# Antibody variants against a ferredoxin surface

A protein surface that mixes exposed backbone, acidic side chains, an arginine and small nonpolar patches poses an awkward chemical problem. A binder has to cover the nonpolar parts while giving each buried charge or polar group a partner in place of water. The site studied here was such a surface, on the ferredoxin subunit of a naphthalene 1,2-dioxygenase system from Alphaproteobacteria, and the binder was an antibody Fv. None of these binders was made or tested, and all structures and binding effects were computed.

Target sequence: MRIPLAQLPANGTHIVECDGRRVLLCRSQKGIHAIAEMCPHQKLSLDGGRVRGDFIMCPHHGARFNLEDGRSLSPLTTNGLTLYPVRIDGDMIEVDC

Starting design: VH: QVQLVQSGAEVKKPGSSVKVSCKASGGTFGDSPVSWVRQAPGQGLEWMGWIVATSGKTNYAQKFQGRVIITADESSNTAYMELNSLKSEDTAVYYCAKSMVFVGYGGRPGYLGILEIWGQGTMVTVSS VL: DIVLTQTPLSLPVSLGDQASISCRSSQSVVDSKGRTRLHWYLQKPGQSPKLLIYKGSKRASGVPDRFSGSGSGTDFTLKISRVEAEDLGVYFCSQSLYDNSSTFGAGTKLELK

The two are predicted to dock like this:
Amino acid sequence: MRIPLAQLPANGTHIVECDGRRVLLCRSQKGIHAIAEMCPHQKLSLDGGRVRGDFIMCPHHGARFNLEDGRSLSPLTTNGLTLYPVRIDGDMIEVDC
Amino acid sequence: QVQLVQSGAEVKKPGSSVKVSCKASGGTFGDSPVSWVRQAPGQGLEWMGWIVATSGKTNYAQKFQGRVIITADESSNTAYMELNSLKSEDTAVYYCAKSMVFVGYGGRPGYLGILEIWGQGTMVTVSS
Amino acid sequence: DIVLTQTPLSLPVSLGDQASISCRSSQSVVDSKGRTRLHWYLQKPGQSPKLLIYKGSKRASGVPDRFSGSGSGTDFTLKISRVEAEDLGVYFCSQSLYDNSSTFGAGTKLELK
């Protein structure tokens, strides 16, 4: 799955479909991350969640997750994010899903 | 786009050594493995090993263990393959190739052995 | 070592033909994460190899959609829907299941009748 970096705004998110999976791309100050779209807390979309530093906050109930290792950063859930490996190739993002 | 530029053709005697260079231009190797692959005249491809320039980590094909030394100089963006104790069977074109790298859990690089960018090849002829 | 057997070794075609090249692995090339570690390269006459297909079915950047890869576990196929002159050359499958044991098939030469 390949997508232009320009489609992913700074501190923003972008949904892509990769091999039948909905994957959320997240652009933080630390880099580009790919996660499963659905929040582990209540299975609602993380799209449009607040991306800061090395975490994303779910827009629905404020659960926070580390974007590098997926671990939960809040007491709302012990479940972590599913992460997908990424590659930056020039101005393109490729997700290994 | 990164390009891989290899050193020129060499003619060697049996028992000697050869050292082929592979320079990245238009970028760096980064955390990508640089593989060495050879092709004898009219034959198929044979993987020899790889190096990650930033860490110095190497892997060698069992056939070449003890005869091949793969090194890198990160400051010059150059990888090297040295093959010792040359025989006539080592006559081949030697390619370097840069692998794709995917970054996953904890920011760790993932190496999938996918040879994305190839050098132009270096002919090494071993004859008496 | 994982042995890759390509068939046929030579494939004569006319321009516009569909072409199909097989690669069979002596063992599964699917890793513990479910990723297919089987790739296809084209070497045109006088040129370096070029990546065509990776992970069984993914087209590399700039590869036309007339190239497709398919297969499972041990049996893989590269198809060209309509052969063009620039497609002539030798096709290699490769596996990268383990870091220190990558291997290539012997090659399939795609050539004009």

H: and L: mark the binder's heavy and light chains, and residues without a prefix belong to the target. Numbering runs sequentially along each chain and follows no antibody scheme.

In the starting model, the third heavy-chain binding loop, CDR-H3, met a target strand. H:F102 lay against P85, V86, R87, E94 and D96, while H:V103 hydrogen-bonded to V86, backbone to backbone. H:M100 rested on R87, and H:E116 formed a salt bridge with that arginine, close to the like-charged D89. From the light chain, L:R35 and L:K55 paired with D96, and the framework residue L:Y54 hydrogen-bonded to E94. This design was the first lead, and each variant was built on the current lead.

## H:F102I

H:F102I likely gave a poorer binder than the current lead. The phenylalanine had spanned P85 to R87 and reached E94 and D96, whereas the isoleucine variant could not be placed reliably. A smaller, branched side chain probably could not cover the same surface.

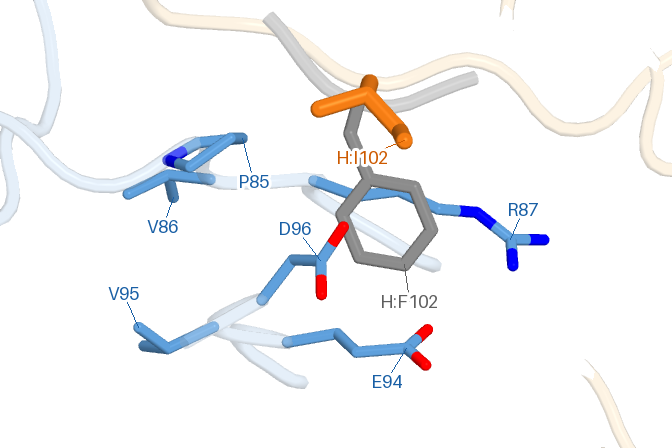
H:F102I beside P85, V86, R87, E94 and D96, with the old side chain gray, the new one orange and target residues blue. In every panel, a dashed line is a polar contact in that particular model; some don't hold up in repeat predictions, and the text doesn't count them.

## H:V103I

Put simply, H:V103I was predicted to leave the binder holding on about as before. The hydrogen bond to V86 persisted. Because it used the main chain, an extra side-chain carbon plausibly made little difference. The lead kept valine.

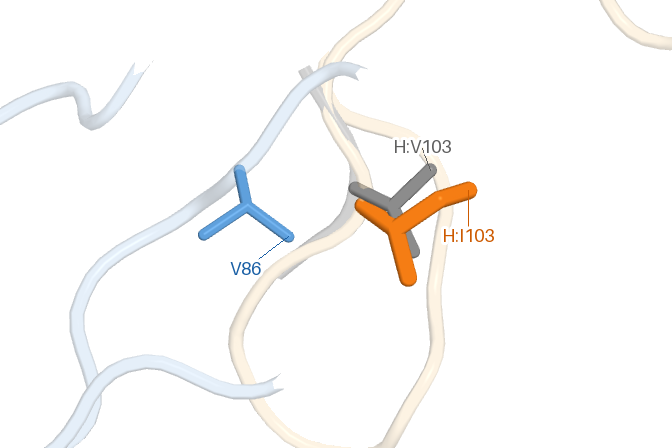
H:V103I next to target V86.

## H:F102H

H:F102H versus the current lead: weaker predicted binding. The broad contact around P85 and R87 gave way to an uncertain binding position. Histidine kept a flat ring, but a smaller and more polar one, suggesting that flatness alone was insufficient.

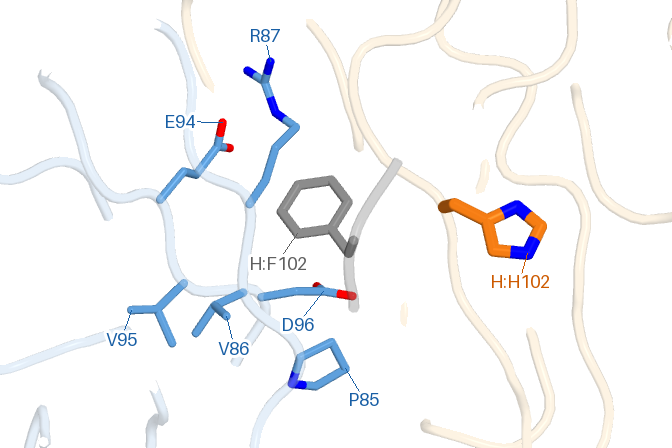
H:F102H laid onto the earlier design's pose, near P85, V86, R87, E94 and D96.

## H:M100K, H:F102Y and H:L115F

Together, H:M100K, H:F102Y and H:L115F likely made a poorer binder. No dependable complex emerged. Lysine put a positive charge where methionine had touched R87, and tyrosine added a hydroxyl to a closely packed ring, while H:L115 had made no steady contact. The loss could not be assigned to any one mutation.

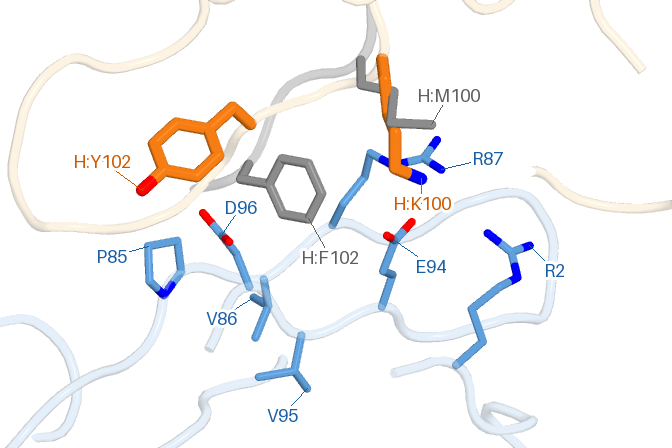
H:F102Y and H:M100K overlaid on the earlier pose, with R2, P85, R87, E94 and D96.

## H:M100D, H:Y105R and L:K55R

In short, H:M100D, H:Y105R and L:K55R were predicted to loosen binding. In the lead, H:M100 had touched R87, L:K55 had paired with D96, and H:Y105 had lacked a steady partner. The new charges looked compatible with this surface, yet the variant's placement was unresolved, leaving no contacts to explain the result.

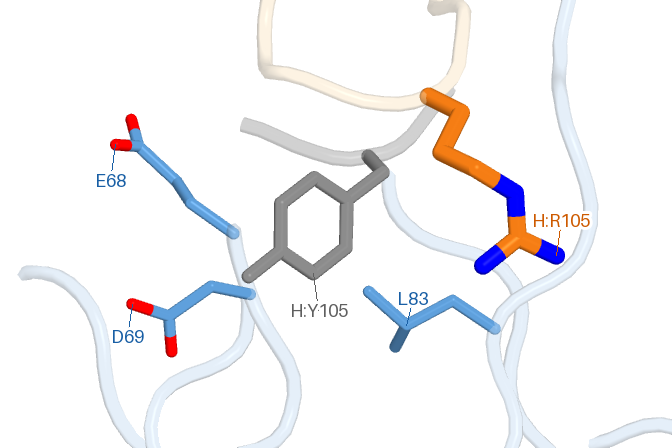
H:Y105R superimposed on the earlier pose, near E68, D69 and L83.

## H:V101K

Against the current lead, H:V101K was computed to be weaker. This CDR-H3 valine had only grazed V86 and R87, and the lysine variant found no well-defined fit. Repulsion from R87 or a change in loop shape could have been responsible.

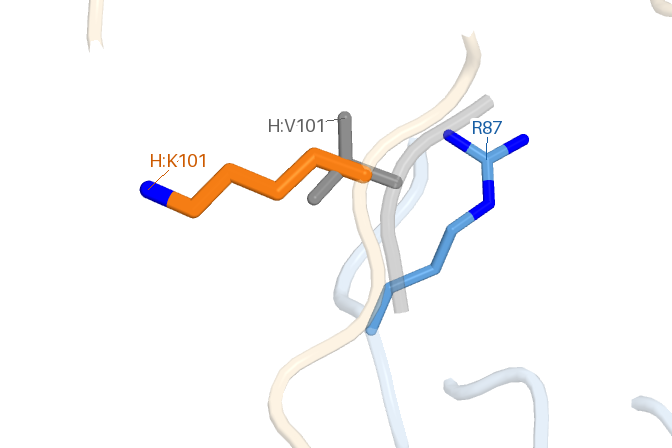
H:V101K beside target R87.

## L:R35N

With L:R35N, the binder was likely poorer than the current lead. The arginine, in CDR-L1, had lain against D96 and formed a salt bridge with it. With asparagine, the modelled complex became unreliable. A shorter, neutral side chain presumably lacked both the reach and the charge that suited this carboxylate.

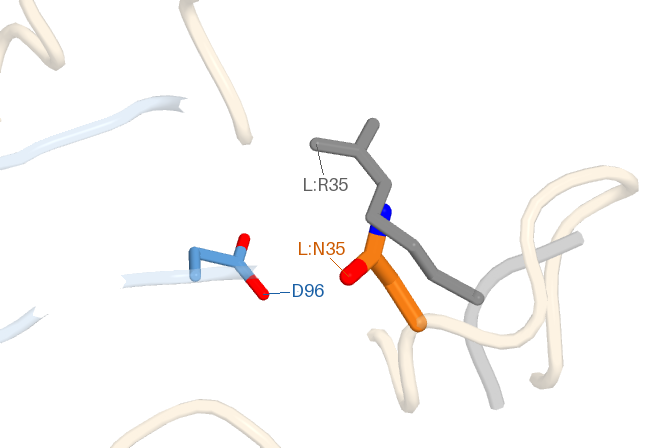
L:R35N beside target D96.

## H:Y105H

Put simply, H:Y105H was predicted to make the binder stick more tightly. Tyrosine had held no steady contact from this CDR-H3 position. Histidine hydrogen-bonded to the backbone of D69 and settled against D69 and L83. Its compact ring apparently placed a hydrogen-bonding nitrogen well in this version of the loop. The variant became the current lead.

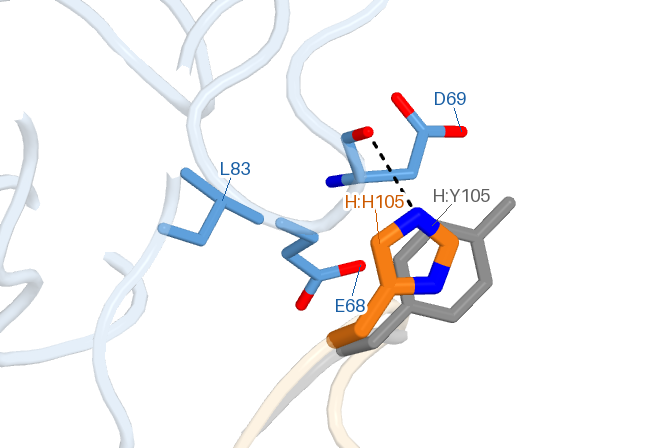
H:Y105H with target E68, D69 and L83.

## H:F102Y

H:F102Y versus the current lead: much weaker in the prediction. Where phenylalanine had fitted across P85, V86, R87, E94 and D96, tyrosine yielded no trustworthy arrangement. This time the added hydroxyl was the only change, which suggested that the site had either no room or no hydrogen-bond partner for it.

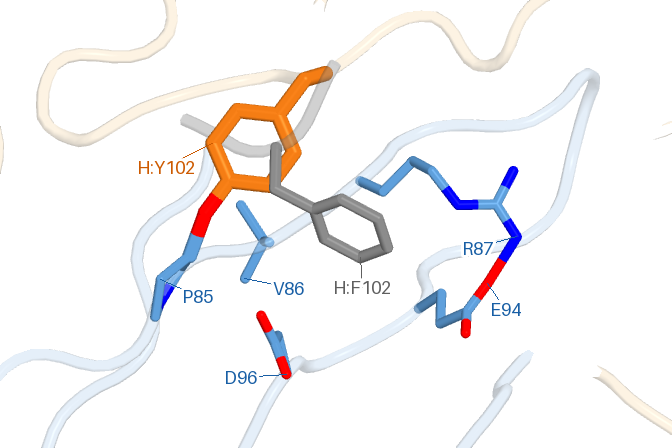
H:F102Y among P85, V86, R87, E94 and D96.

## H:G110V

H:G110V likely produced a far better binder than the current lead. Glycine had made no lasting contact from this part of CDR-H3, whereas valine sat against P85. Covering the proline's nonpolar ring probably helped, and replacing a flexible glycine may also have steadied the loop. The mutation was carried forward alongside H:Y105H.

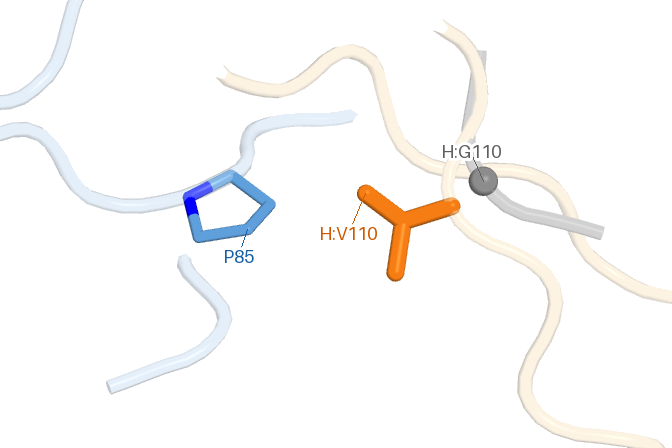
H:G110V next to target P85.

## H:G106Y, H:G107R and H:E116R

Taken together, H:G106Y, H:G107R and H:E116R were predicted to make the binder hold much less tightly. H:Y106 kept the backbone hydrogen bond that glycine had made with E68 and added contact with D69. H:R107 leaned on E68, which glycine had only brushed, and H:H105 picked up contact with L83. However, H:R116 replaced the salt bridge to R87 with neighbouring positive charges. That reversal was a plausible cause, although it was never examined alone.

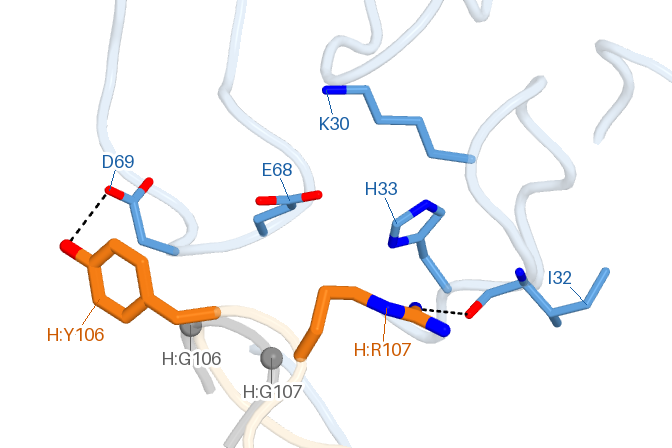
H:G107R and H:G106Y with K30, I32, H33, E68 and D69.

## H:V103E, H:V110F and H:L112I

Compared with the current lead, H:V103E, H:V110F and H:L112I gave much weaker computed binding. The old residues had, respectively, bonded to the V86 backbone, covered P85 and skimmed D96. The variant had no credible bound geometry. Excess bulk at P85 or another acid near an acidic surface might have hurt, but the effects could not be separated.

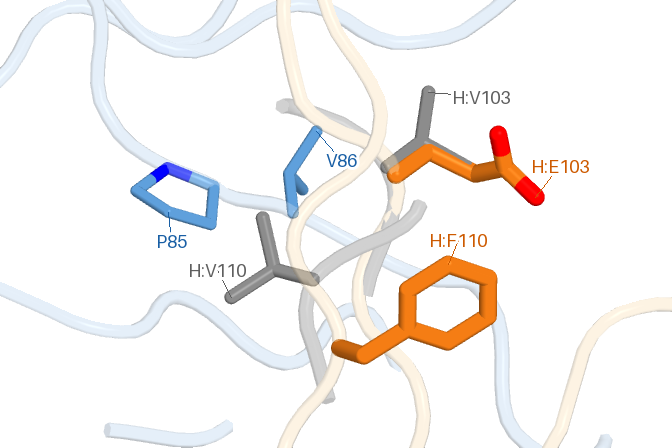
H:V103E and H:V110F near P85 and V86.

## H:G106R

H:G106R likely left the binder on par with the current lead. Arginine preserved the backbone bond to E68 and added both packing and a salt bridge with D69. The cost of ordering and partly dehydrating a long, charged side chain may have offset that attraction. The lead kept glycine.

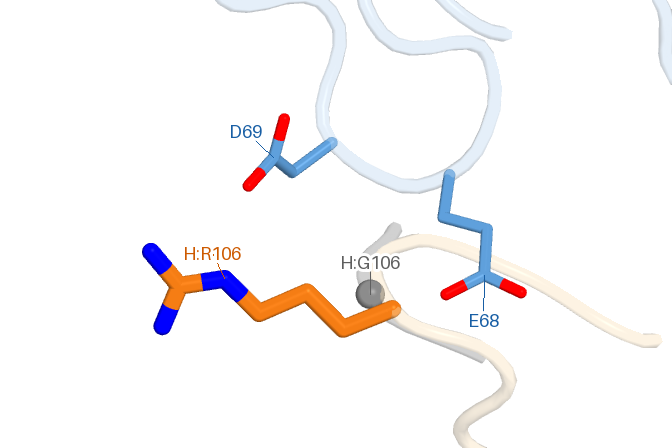
H:G106R with target E68 and D69.

## H:F102V

Put simply, H:F102V was expected to loosen the binder's grip greatly. The ring's contacts with P85, R87 and their neighbours were replaced by no convincing fit. As with isoleucine, a nonpolar side chain seemed inadequate without the breadth of phenylalanine.

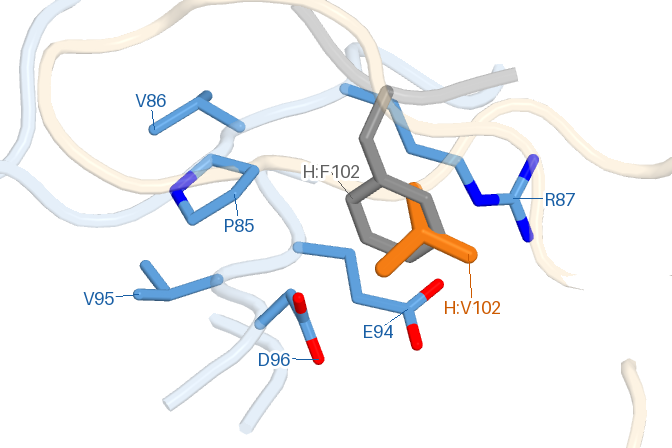
H:F102V laid onto the earlier pose, beside P85, V86, R87, E94 and D96.

## H:V110A

H:V110A versus the current lead: predicted to be far weaker. Valine had rested on P85, and trimming it to alanine left the whole binding position in doubt. Together with the glycine comparison, this suggested that the position needed enough side chain to reach the proline.

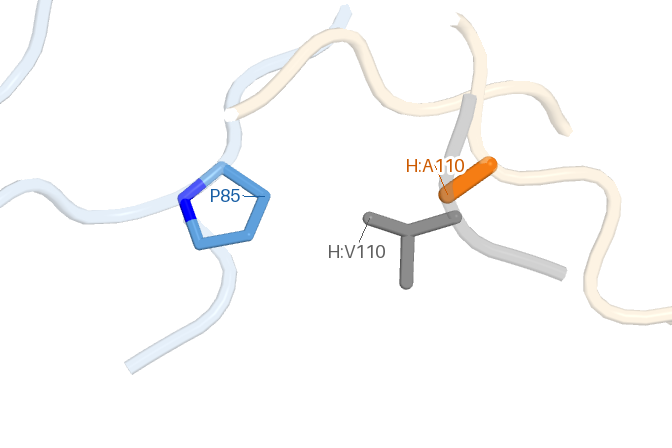
H:V110A beside target P85.

## H:V103L, H:G104F and H:G107A

The combination of H:V103L, H:G104F and H:G107A likely made a far poorer binder. H:L103 retained the V86 backbone bond. H:F104 lay against L83, Y84 and P85, where glycine had only lightly touched E68 and P85, and H:A107 lost the faint contact with E68.

The unmutated neighbours changed too. H:H105 gave up its hydrogen bond and packing with D69 and met K30 and H33 instead, while H:G106 lost its backbone bond to E68. The loop had apparently rearranged at a cost that the new packing did not repay, though no single mutation could be blamed.

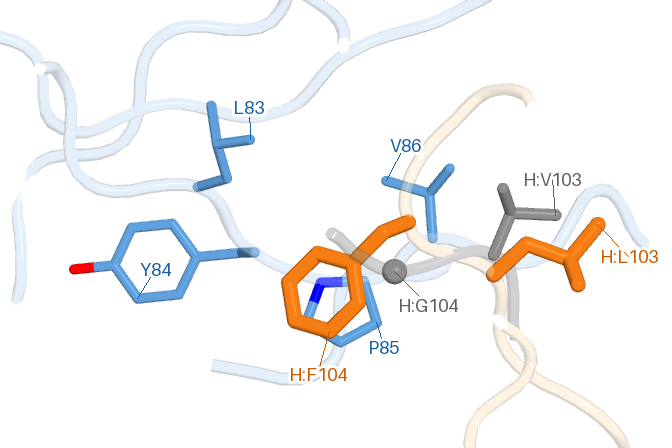
H:G104F and H:V103L with L83, Y84, P85 and V86.

## H:V103F, H:H105Y and H:G106R

As a set, H:V103F, H:H105Y and H:G106R were predicted to tighten binding. H:F103 kept the backbone bond to V86. H:Y105 stayed against D69 but lacked histidine's hydrogen bond. H:R106 kept the E68 backbone bond and added contact with D69, this time without a salt bridge.

These contacts did not readily explain the gain. H:G106R alone had been about neutral, and tyrosine had earlier ranked below histidine, so the effects may have depended on the surrounding loop. H:V103F was never isolated. All three mutations were carried forward.

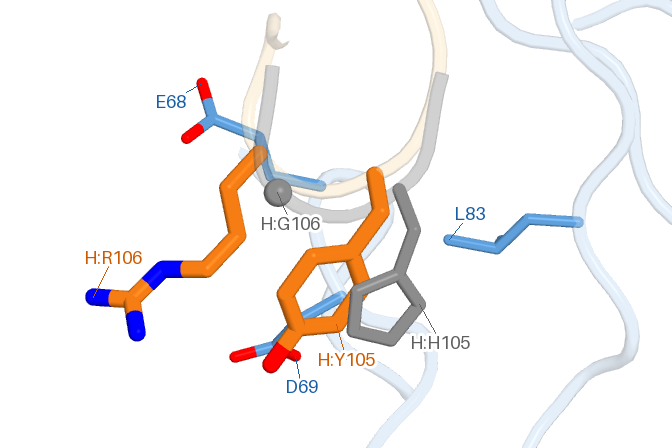
H:H105Y and H:G106R near E68, D69 and L83.

## H:M100D, H:R106H and L:K58Y

Set against the current lead, H:M100D, H:R106H and L:K58Y gave much weaker modelled binding. In the lead, H:M100 had touched R87, H:R106 had engaged E68 and D69, and L:K58 in CDR-L2 had formed a salt bridge with D19. The variant could not be positioned with confidence. Each mutation made the binder's charge more negative, which may have suited this acidic site poorly. None was kept.

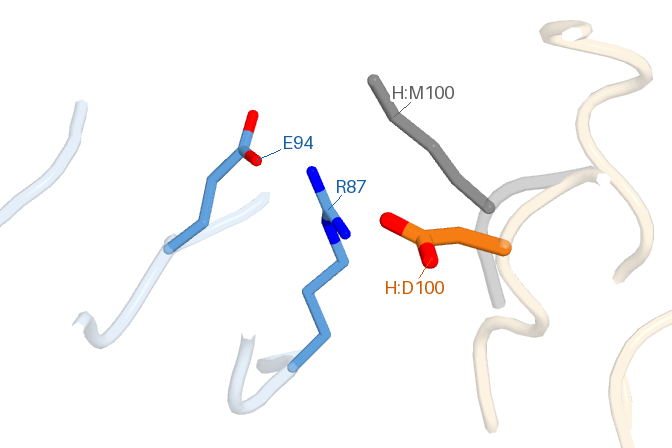
H:M100D overlaid on the earlier pose, with R87 and E94.

## The final design: H:V103F, H:G106R and H:G110V

The best design overall differed from the start by H:V103F, H:G106R and H:G110V, with H:Y105 restored after its spell as histidine. It was predicted to bind far better than the start, and its interface was modelled with confidence.

Final sequence: VH: QVQLVQSGAEVKKPGSSVKVSCKASGGTFGDSPVSWVRQAPGQGLEWMGWIVATSGKTNYAQKFQGRVIITADESSNTAYMELNSLKSEDTAVYYCAKSMVFFGYRGRPVYLGILEIWGQGTMVTVSS VL: DIVLTQTPLSLPVSLGDQASISCRSSQSVVDSKGRTRLHWYLQKPGQSPKLLIYKGSKRASGVPDRFSGSGSGTDFTLKISRVEAEDLGVYFCSQSLYDNSSTFGAGTKLELK

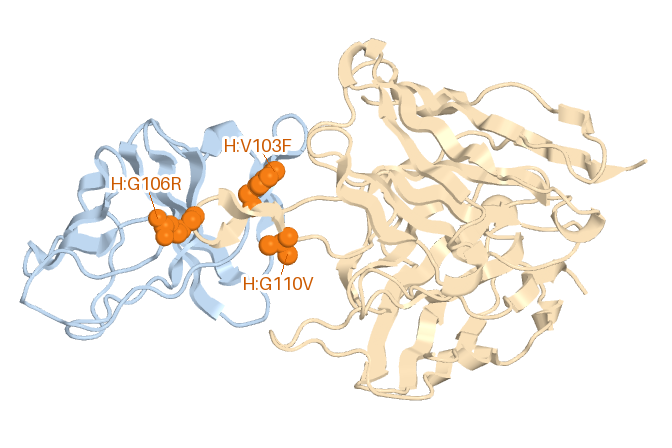
The whole final complex, with the target pale blue, the binder pale orange and side chains that differ from the start as orange spheres.

## What this target wants from a binder

The predictions favored a nonpolar centre supplied by CDR-H3. H:F102 covered the surface around P85 and R87 and outranked isoleucine, valine, histidine and tyrosine. H:V110 suited P85 far better than glycine or alanine did, while a larger residue there was examined only in a combination.

Backbone hydrogen bonds, from H:F103 to V86 and from H:R106 to E68, survived several side-chain changes, so these positions appeared more permissive. Beside D69, histidine was preferred in one loop context, but H:Y105 belonged to the best combination.

Around this centre, the predictions favored complementary polar groups: L:R35 and L:K55 at D96, L:K58 at D19, L:Y54 at E94, and H:E116 at R87, which H:M100 also covered. Of these, only L:R35 was probed by a single mutation. The models argued against shrinking the central side chains or adding polarity to H:F102, removing the arginine at D96, and placing positive charge near R87. More tentatively, they disfavored filling loop glycines with bulk that displaced existing hydrogen bonds, since added contacts alone did not ensure better predicted binding.